Mutations in an antibody Fv modelled against a bacterial methyltransferase domain

The starting design is an antibody Fv modelled against a bacterial protein containing a methylated-DNA-[protein]-cysteine S-methyltransferase DNA binding domain. All structures and binding effects described here are computed, not measured.

Target: MDDFYSRIYALVAAIPPGKVATYGQIAELAGKPRGARAVGWAMHSTPRALHLPCHRVVNRSGTLAPTGVFDAPEVQRAMLEAEGVGFLPDGRIDLARHLWERGPAQQEGPGAPAVES

Starting design: VH: DVQLQESGPSLVKPSQTLSLTCSVTGDSISSGYWSWIRKFPGNRLEYMGYVTLFGSTYYNPSLKSRISITRDTSKNQYYLDLNSVTTEDTATYYCANLKKGYWGQGTLVTVSA VL: DIVLTQSPATLSVTPGNSVSLSCRASQSVGMKFHWYQQKSHESPRLLIKYIRFSASGIPSRFSGSGSGTDFTLSINSVETEDFGMYFCQQSYNEPVTFGGGTKLEIK

Predicted starting complex, target first:
Amino acid sequence: MDDFYSRIYALVAAIPPGKVATYGQIAELAGKPRGARAVGWAMHSTPRALHLPCHRVVNRSGTLAPTGVFDAPEVQRAMLEAEGVGFLPDGRIDLARHLWERGPAQQEGPGAPAVES
Amino acid sequence: DVQLQESGPSLVKPSQTLSLTCSVTGDSISSGYWSWIRKFPGNRLEYMGYVTLFGSTYYNPSLKSRISITRDTSKNQYYLDLNSVTTEDTATYYCANLKKGYWGQGTLVTVSA
Amino acid sequence: DIVLTQSPATLSVTPGNSVSLSCRASQSVGMKFHWYQQKSHESPRLLIKYIRFSASGIPSRFSGSGSGTDFTLSINSVETEDFGMYFCQQSYNEPVTFGGGTKLEIK
């Protein structure tokens, strides 16, 4: 259980500015493909000192998350726009341009270990 | 509508343990930072610490090892224990979840002989 | 700890006039900076989150601005229900800290 949450935190910390990842993508990479809800839950209780970019974790449709007092869609949009994330005319994130890719087709350059995880 | 309600003694003698309960209705303790915050005479607010769904805690170093925050998810309650109190611990104590915007009504605890 | 220094300590204002309250952080807090109001015998009430976004139900006369270490709460055309204490708060680092408060009182 603690290993899963540590993996979630490490994965979220690795999302570059200008990119987003889905809850399901993080769950799959952390080793529990059906754990998207647990990823969402973990984002509400992250240690503040880690400064995790939780605003870069989004649902698969590219719509902004439902609101809480602090997790309002307008705040998340402002944070993403400040990092250069584009939005479609209907208000969804332009996932074609901004979805974080991790695997054999990574844009991180030669030598990235695409199969290690 | 979510309500947080503090309960416990209003008067505690020096060297005793101050124990408070926060009862939460309208939402589950399951997610977020379930916190205790106190307001001293003179309006200074101090964040004391939190407990999470999984029992992880954070305690303000200013309180060192005097503080314990625990929870009981089956009762939807969480608790503050502050050991070895002095008159300087006289304050209004709030339970709170700042990220969700929840605050209790506050309870004044006086530490006096 | 991140120290939040609020000024002025007391601000006297005639209703209808506008005011600005200042808060300075001892280090950058990114966007994790918020404003609260606390009236006598009430719990703190969130006014502005993430520097500039109004909390639910907050009148439009309240607005926030700033960046880095310098932040401002503006109240346009102060109303009598606005008198009370105002606190800034950061959630960037542990422990969460609050400013010392500004008392807004009738002139």
């Amino acid at each position: 259980m603690d290993d899963f949450y540590s993996r979630i935190y490490a994965l979220v910390a690795a999302i570059p500015p200008g990119k987003v990842a889905t809850y399901g993508q993080i769950a799959e990479l952390a080793g529990k493909p059906r754990g998207a809800r647990a990823v969402g839950w973990a984002m509400h209780s992250t240690p503040r000192a880690l400064h995790l970019p939780c605003h870069r974790v989004v649902n698969r449709s590219g719509t902004l998350a439902p609101t809480g007092v602090f997790d309002a869609p307008e705040v998340q949009r402002a944070m993403l726009e400040a990092e250069g994330v584009g939005f479609l005319p209907d208000g969804r994130i332009d996932l074609a341009r901004h979805l974080w890719e991790r695997g054999p087709a990574q844009q991180e350059g030669p030598g990235a270990p695409a199969v290690e995880s | 509508d979510v309500q947080l309600q503090e309960s416990g003694p209003s008067l505690v003698k020096p060297s005793q343990t101050l124990s408070l309960t926060c009862s939460v209705t309208g939402d589950s303790i399951s997610s977020g930072y379930w916190s205790w915050i106190r307001k001293f005479p003179g309006n200074r607010l101090e964040y004391m610490g939190y407990v999470t769904l999984f029992g992880s805690t954070y305690y303000n170093p200013s309180l060192k090892s005097r503080i314990s925050i625990t929870r009981d998810t089956s009762k939807n309650q969480y608790y503050l224990d502050l050991n070895s109190v002095t008159t300087e611990d006289t304050a209004t104590y709030y339970c709170a979840n700042l990220k969700k915007g929840y605050w209790g009504q506050g309870t004044l605890v006086t530490v006096s002989a | 700890d991140i120290v939040l220094t609020q000024s002025p300590a007391t601000l006297s204002v005639t209703p209808g006039n506008s005011v600005s309250l200042s808060c300075r952080a001892s280090q950058s807090v990114g966007m994790k900076f918020h404003w609260y109001q606390q009236k006598s015998h009430e719990s703190p009430r969130l006014l502005i989150k993430y520097i500039r976004f109004s909390a639910s139900g907050i009148p439009s006369r309240f607005s926030g601005s700033g960046s880095g270490t310098d932040f401002t709460l503006s109240i346009n055309s102060v109303e009598t229900e606005d008198f009370g204490m105002y606190f800034c708060q950061q959630s960037y680092n542990e422990p969460v800290t609050f400013g010392g408060g500004t008392k807004l009182e009738i002139k």

Numbering runs sequentially along each chain; residues without a VH or VL label belong to the target. VH CDR-H1 and CDR-H2 cover Tyr5 and the stretch from Trp41 to Arg48. VL CDR-L3 meets Arg48 and His51, while other VL residues lie against Phe70 and the helix bearing Glu74, Val75, Ala78 and Met79. The starting design is the first lead.

Step 1, VH K99M with K100S, is predicted to be strongly unfavorable for binding. Both CDR-H3 lysines only graze the target around Val69 and Phe70, yet the variant has no reliable pose. Such light contacts do not explain the loss.

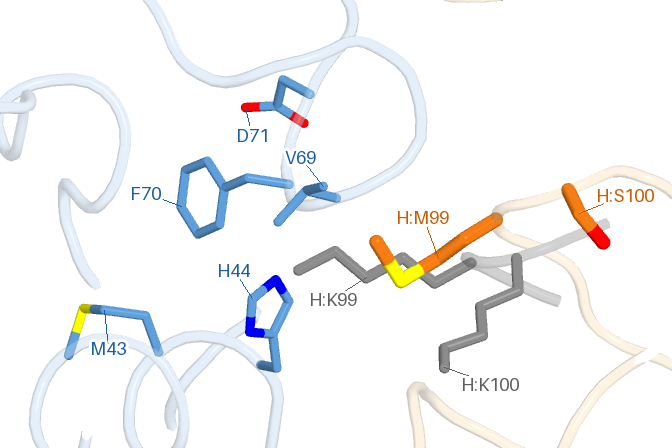
VH K99M and K100S near Val69, Phe70 and Asp71, with old side chains gray, new ones orange and target residues blue. These views use one predicted model apiece and draw its polar contacts as dashes; a bond that most other predictions lack is treated as absent in the text.

Should step 2, VL E94A with V96P, be adopted, the target is expected to be held far more weakly. Both original CDR-L3 residues rest against Arg48, and VL Glu94 forms a salt bridge with it. No dependable pose remains, perhaps because alanine cannot pair with the charge or proline distorts the loop.

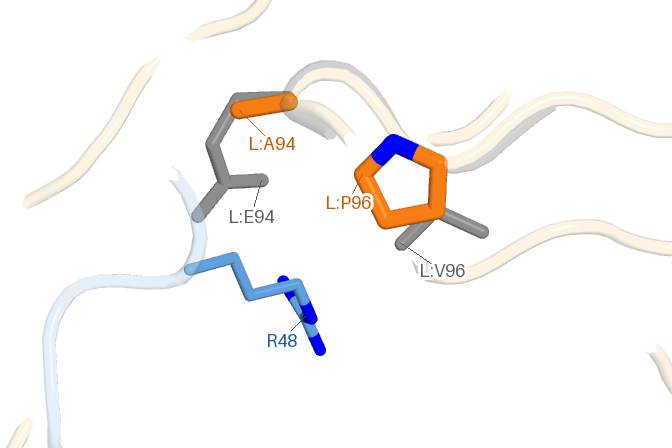
VL E94A and V96P beside Arg48, overlaid on the earlier design's pose.

With step 3, VH S31H and Y33S, the Fv is predicted to bind much like the current lead, which is retained. VH His31 loosens the contact with Trp41. VH Ser33 exchanges the tyrosine's packing on Ser45, Thr46 and Arg48, and its hydrogen bond to the Thr46 backbone, for a hydrogen bond to Ser45. The ring thus appears dispensable here.

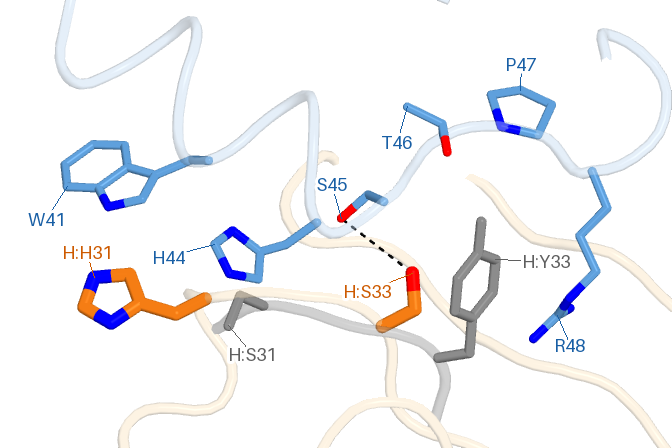
VH S31H and Y33S beside Trp41 and the stretch from His44 to Arg48.

In terms of predicted binding, step 4, VH G32N with F54D, is a setback. VH position 32 loses its backbone hydrogen bond to Ser45, and VH Asp54 merely brushes Met1 and Asp2, whereas phenylalanine lay against Tyr5. The pose shifts: VH Tyr33 loses its bond to Thr46, and new contacts with Pro47 and His44 apparently fail to compensate.

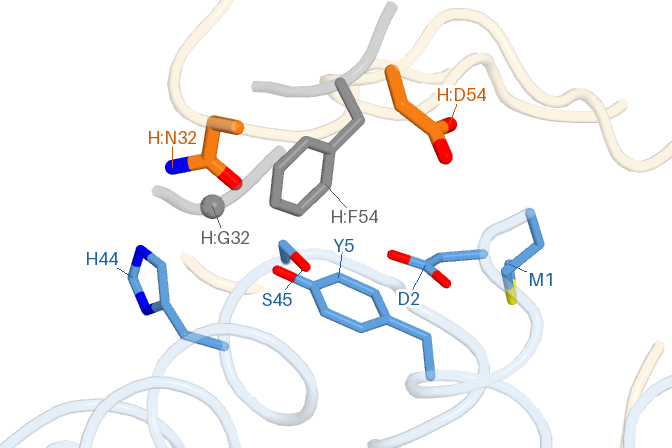
VH G32N and F54D with Met1, Asp2, Tyr5, His44 and Ser45.

By the model's reckoning, step 5, VL Y50N with F53L, gives a much weaker binder than the current lead. In CDR-L2, VL Tyr50 covers Phe70, Val75 and Met79, and VL Phe53 covers Glu74, Val75 and Ala78. The variant finds no convincing pose, suggesting that this largely nonpolar surface needs at least one of the broad rings.

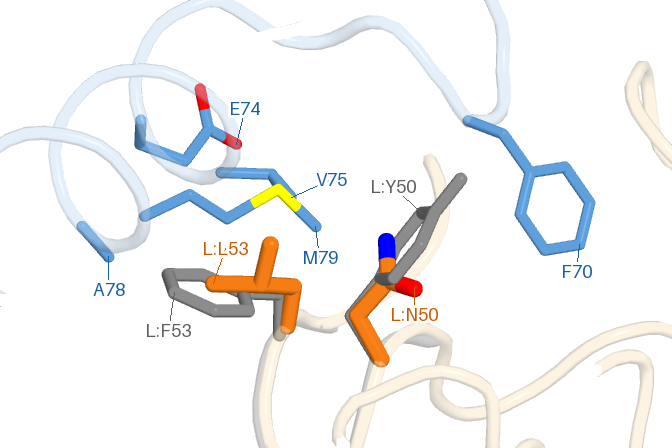
VL Y50N and F53L against Phe70, Glu74, Val75, Ala78 and Met79, overlaid on the earlier pose.

Against the target, step 6, VH Y33T with VL Y92R, is computed to perform far worse than the current lead. VL Tyr92 lies against His51 and hydrogen-bonds to it through the backbone; the variant cannot be placed reliably. Since serine is tolerated at VH position 33, suspicion falls on the arginine, although neither mutation is tested alone.

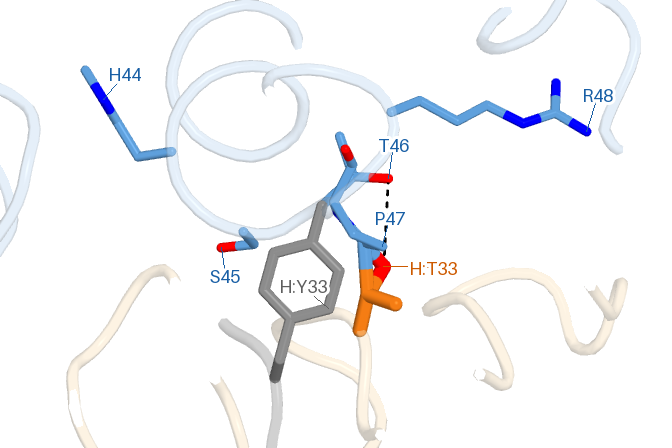
VH Y33T beside the target stretch from His44 to Arg48.

Step 7, VH Y33M with VL E94L, has a strongly unfavorable predicted effect on binding. Methionine lacks the polar tip of the tyrosine that bonds to Thr46, and leucine cannot form a salt bridge with Arg48. No trustworthy pose emerges, as in the earlier variant lacking this acid.

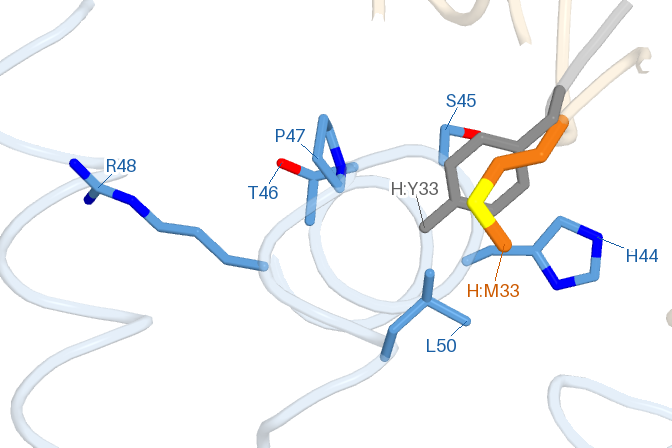
VH Y33M with the stretch from His44 to Arg48 and Leu50.

Should step 8, VH S31F with VL S91L, be adopted, the target is expected to be held about equally tightly. VH Phe31 rests on Trp41 as serine does, and VL Leu91 likewise only skims Arg48. The added bulk gains no evident contact, and the lead is unchanged.

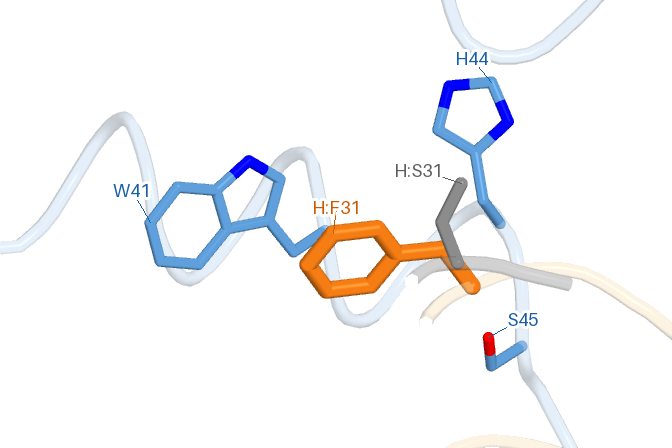
VH S31F beside Trp41, His44 and Ser45.

With step 9, VH S56Q and VL N93D, the Fv is predicted to bind more tightly and becomes the current lead. VH Gln56 just reaches Tyr9 and Ser45, where serine had no steady contact. VL Asp93 gives up asparagine's hydrogen bond to His51, only grazing it and Ala49. The gain may lie elsewhere, as VH Ser31 now settles against His44 and VH Thr52 against Ser45.

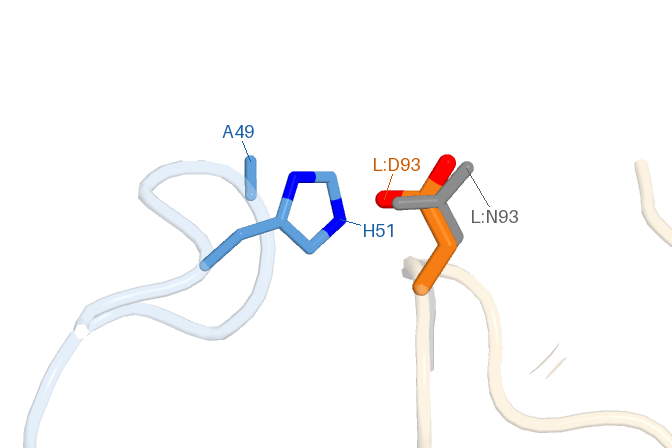
VL N93D beside Ala49 and His51.

In terms of modelled binding, step 10, VL R52M with E94R, is a large step backward. VL Arg52 makes only glancing contact with Ala78, whereas VL Glu94 pairs with Arg48. The charge reversal would set two arginines together, a plausible reason why no firm pose is found.

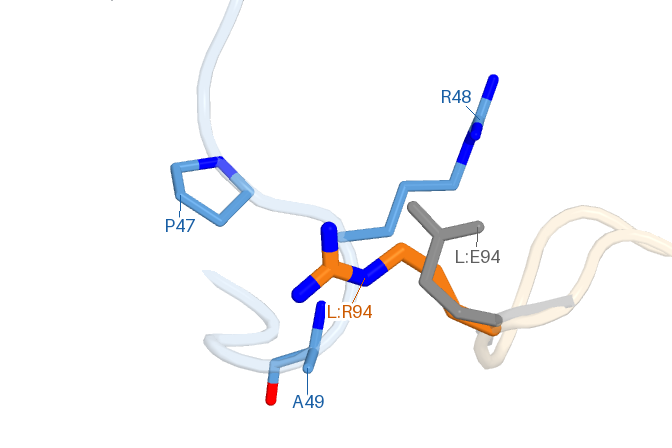
VL E94R near Pro47, Arg48 and Ala49, overlaid on the earlier pose.

By the model's reckoning, step 11, VL M31Q with E94Q, yields a far weaker binder. A polar side chain replaces the methionine lying against Met79, and VL Gln94 keeps glutamate's size without its charge. The pose becomes uncertain, consistent with Arg48 needing an acid, though the lost methionine may also matter.

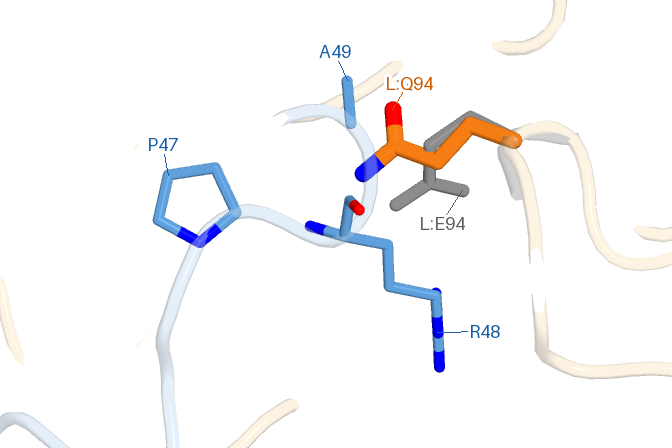
VL E94Q near Pro47, Arg48 and Ala49, overlaid on the earlier pose.

Step 12, VH S31A with VL E94D, is computed to outperform the current lead and replaces it. VH Ala31 sits against both Trp41 and His44, whereas serine in the previous lead engages only His44. The shorter VL Asp94 preserves the packing and salt bridge with Arg48. The gain comes despite VH Tyr33 no longer packing against Thr46, nor VH Phe54 against Tyr5.

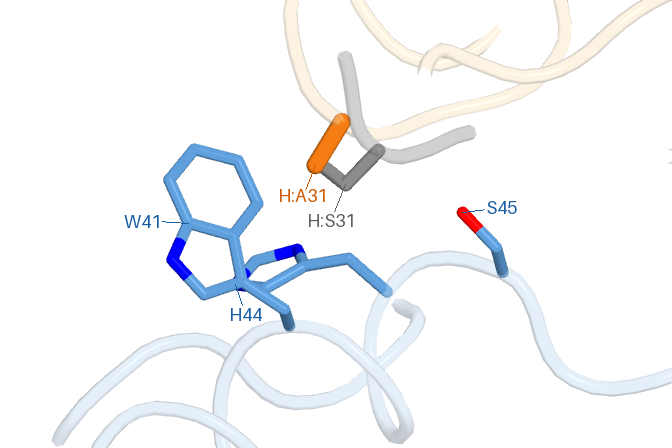
VH S31A beside Trp41, His44 and Ser45.

Step 13, VH Y33K with K99P, is predicted to be favorable for binding and is carried forward. Like tyrosine, VH Lys33 lies along Ser45 and Arg48 and hydrogen-bonds to the Thr46 backbone, although it brings positive charge near Arg48. VH Pro99 only brushes Asp71, whereas lysine in the previous lead rests on Gly68 and Val69. These contacts do not explain the gain; proline may stiffen CDR-H3.

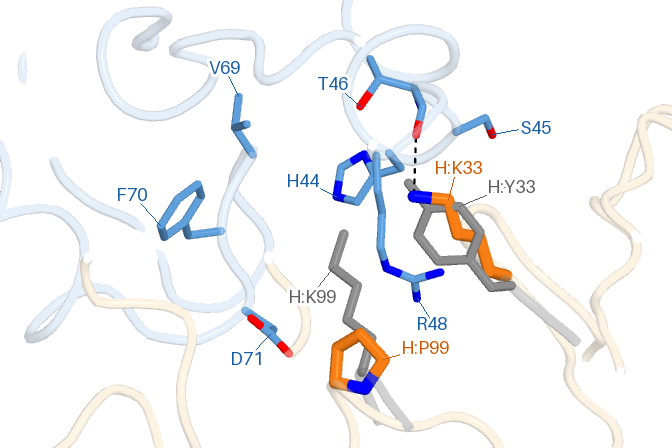
VH Y33K and K99P with His44, Ser45, Thr46, Arg48, Val69, Phe70 and Asp71.

Should step 14, VH Q56D with VL S54R, be adopted, the modelled hold on the target stays about the same. VH position 56 loses faint contacts with Tyr5 and Ser45, and VL position 54 has no steady contact before or after. Both appear peripheral, and the current lead stands.

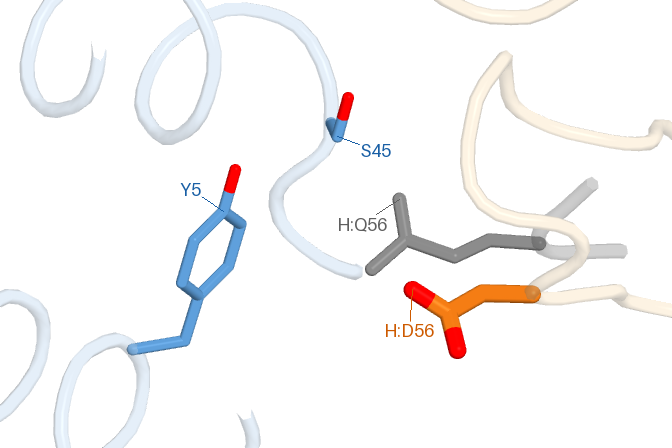
VH Q56D near Tyr5 and Ser45.

With step 15, VH S30F and VL D94R, the Fv is predicted to bind far more loosely. VH Ser30 scarcely reaches Trp41, but VL Asp94 supplies the salt bridge to Arg48. No reliable pose survives, again plausibly because like charges meet.

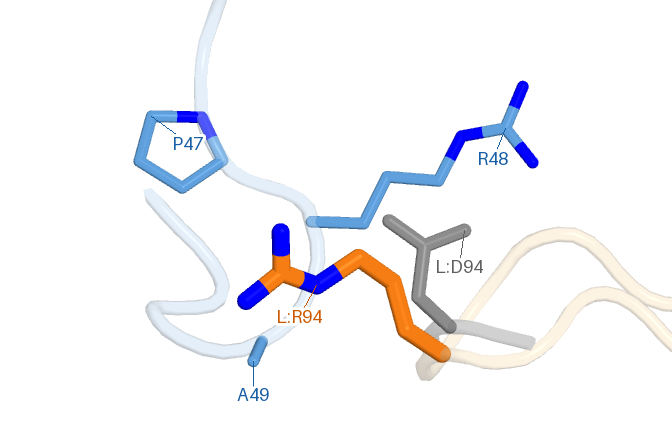
VL D94R near Pro47, Arg48 and Ala49.

In terms of predicted binding, step 16, VH A31Q with K100E, falls behind the current lead. VH Gln31 keeps alanine's contact with Trp41 but loses His44. VH Glu100 puts negative charge near Asp71, which lysine touches lightly. Either change could account for the decline.

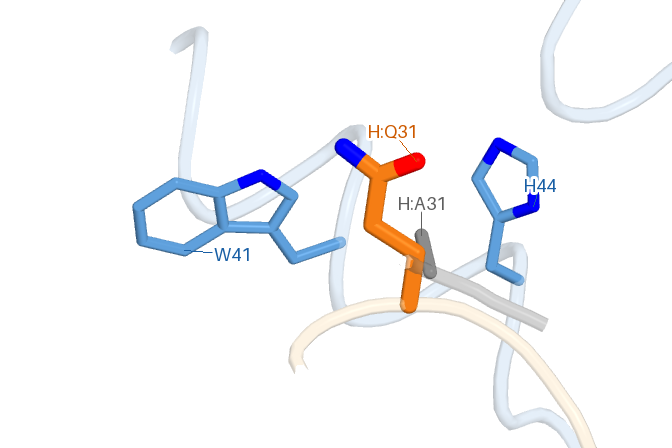
VH A31Q beside Trp41 and His44.

The best design is that of step 13, carrying VH S31A, Y33K, S56Q and K99P and VL N93D and E94D. It is predicted to bind far better than the starting design, with a confidently modelled interface.

Final design: VH: DVQLQESGPSLVKPSQTLSLTCSVTGDSISAGKWSWIRKFPGNRLEYMGYVTLFGQTYYNPSLKSRISITRDTSKNQYYLDLNSVTTEDTATYYCANLPKGYWGQGTLVTVSA VL: DIVLTQSPATLSVTPGNSVSLSCRASQSVGMKFHWYQQKSHESPRLLIKYIRFSASGIPSRFSGSGSGTDFTLSINSVETEDFGMYFCQQSYDDPVTFGGGTKLEIK

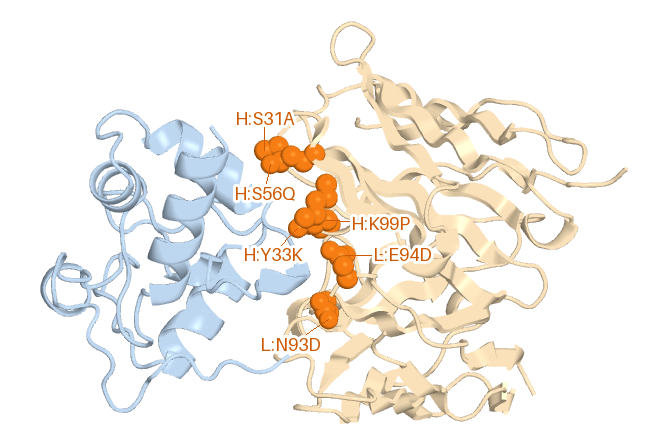
The final complex, with the target pale blue, the binder pale orange and side chains that differ from the start as orange spheres.

The predictions favor, most consistently, an acid at VL position 94 opposite Arg48, flanked by VL Val96. They also favor retaining the aromatic VL Tyr50 and Phe53 and the nonpolar VL Met31 over the helix from Glu74 to Met79, and VL Tyr92 with Asp93 against His51. In VH, the preferred design fits a small alanine at position 31 against Trp41 and His44, with hydrophobic Leu53 and Phe54 also on Trp41 and Thr52 on Ser45. VH position 33 accepts varied side chains, with lysine or tyrosine able to hydrogen-bond to the Thr46 backbone.

The predictions argue against a neutral or positive residue at VL position 94, removing both CDR-L2 rings, and replacing VH Gly32 and Phe54 together with polar residues. An acid beside Asp71 also looks unhelpful. Because every step combines two mutations, these preferences for individual positions remain inferences.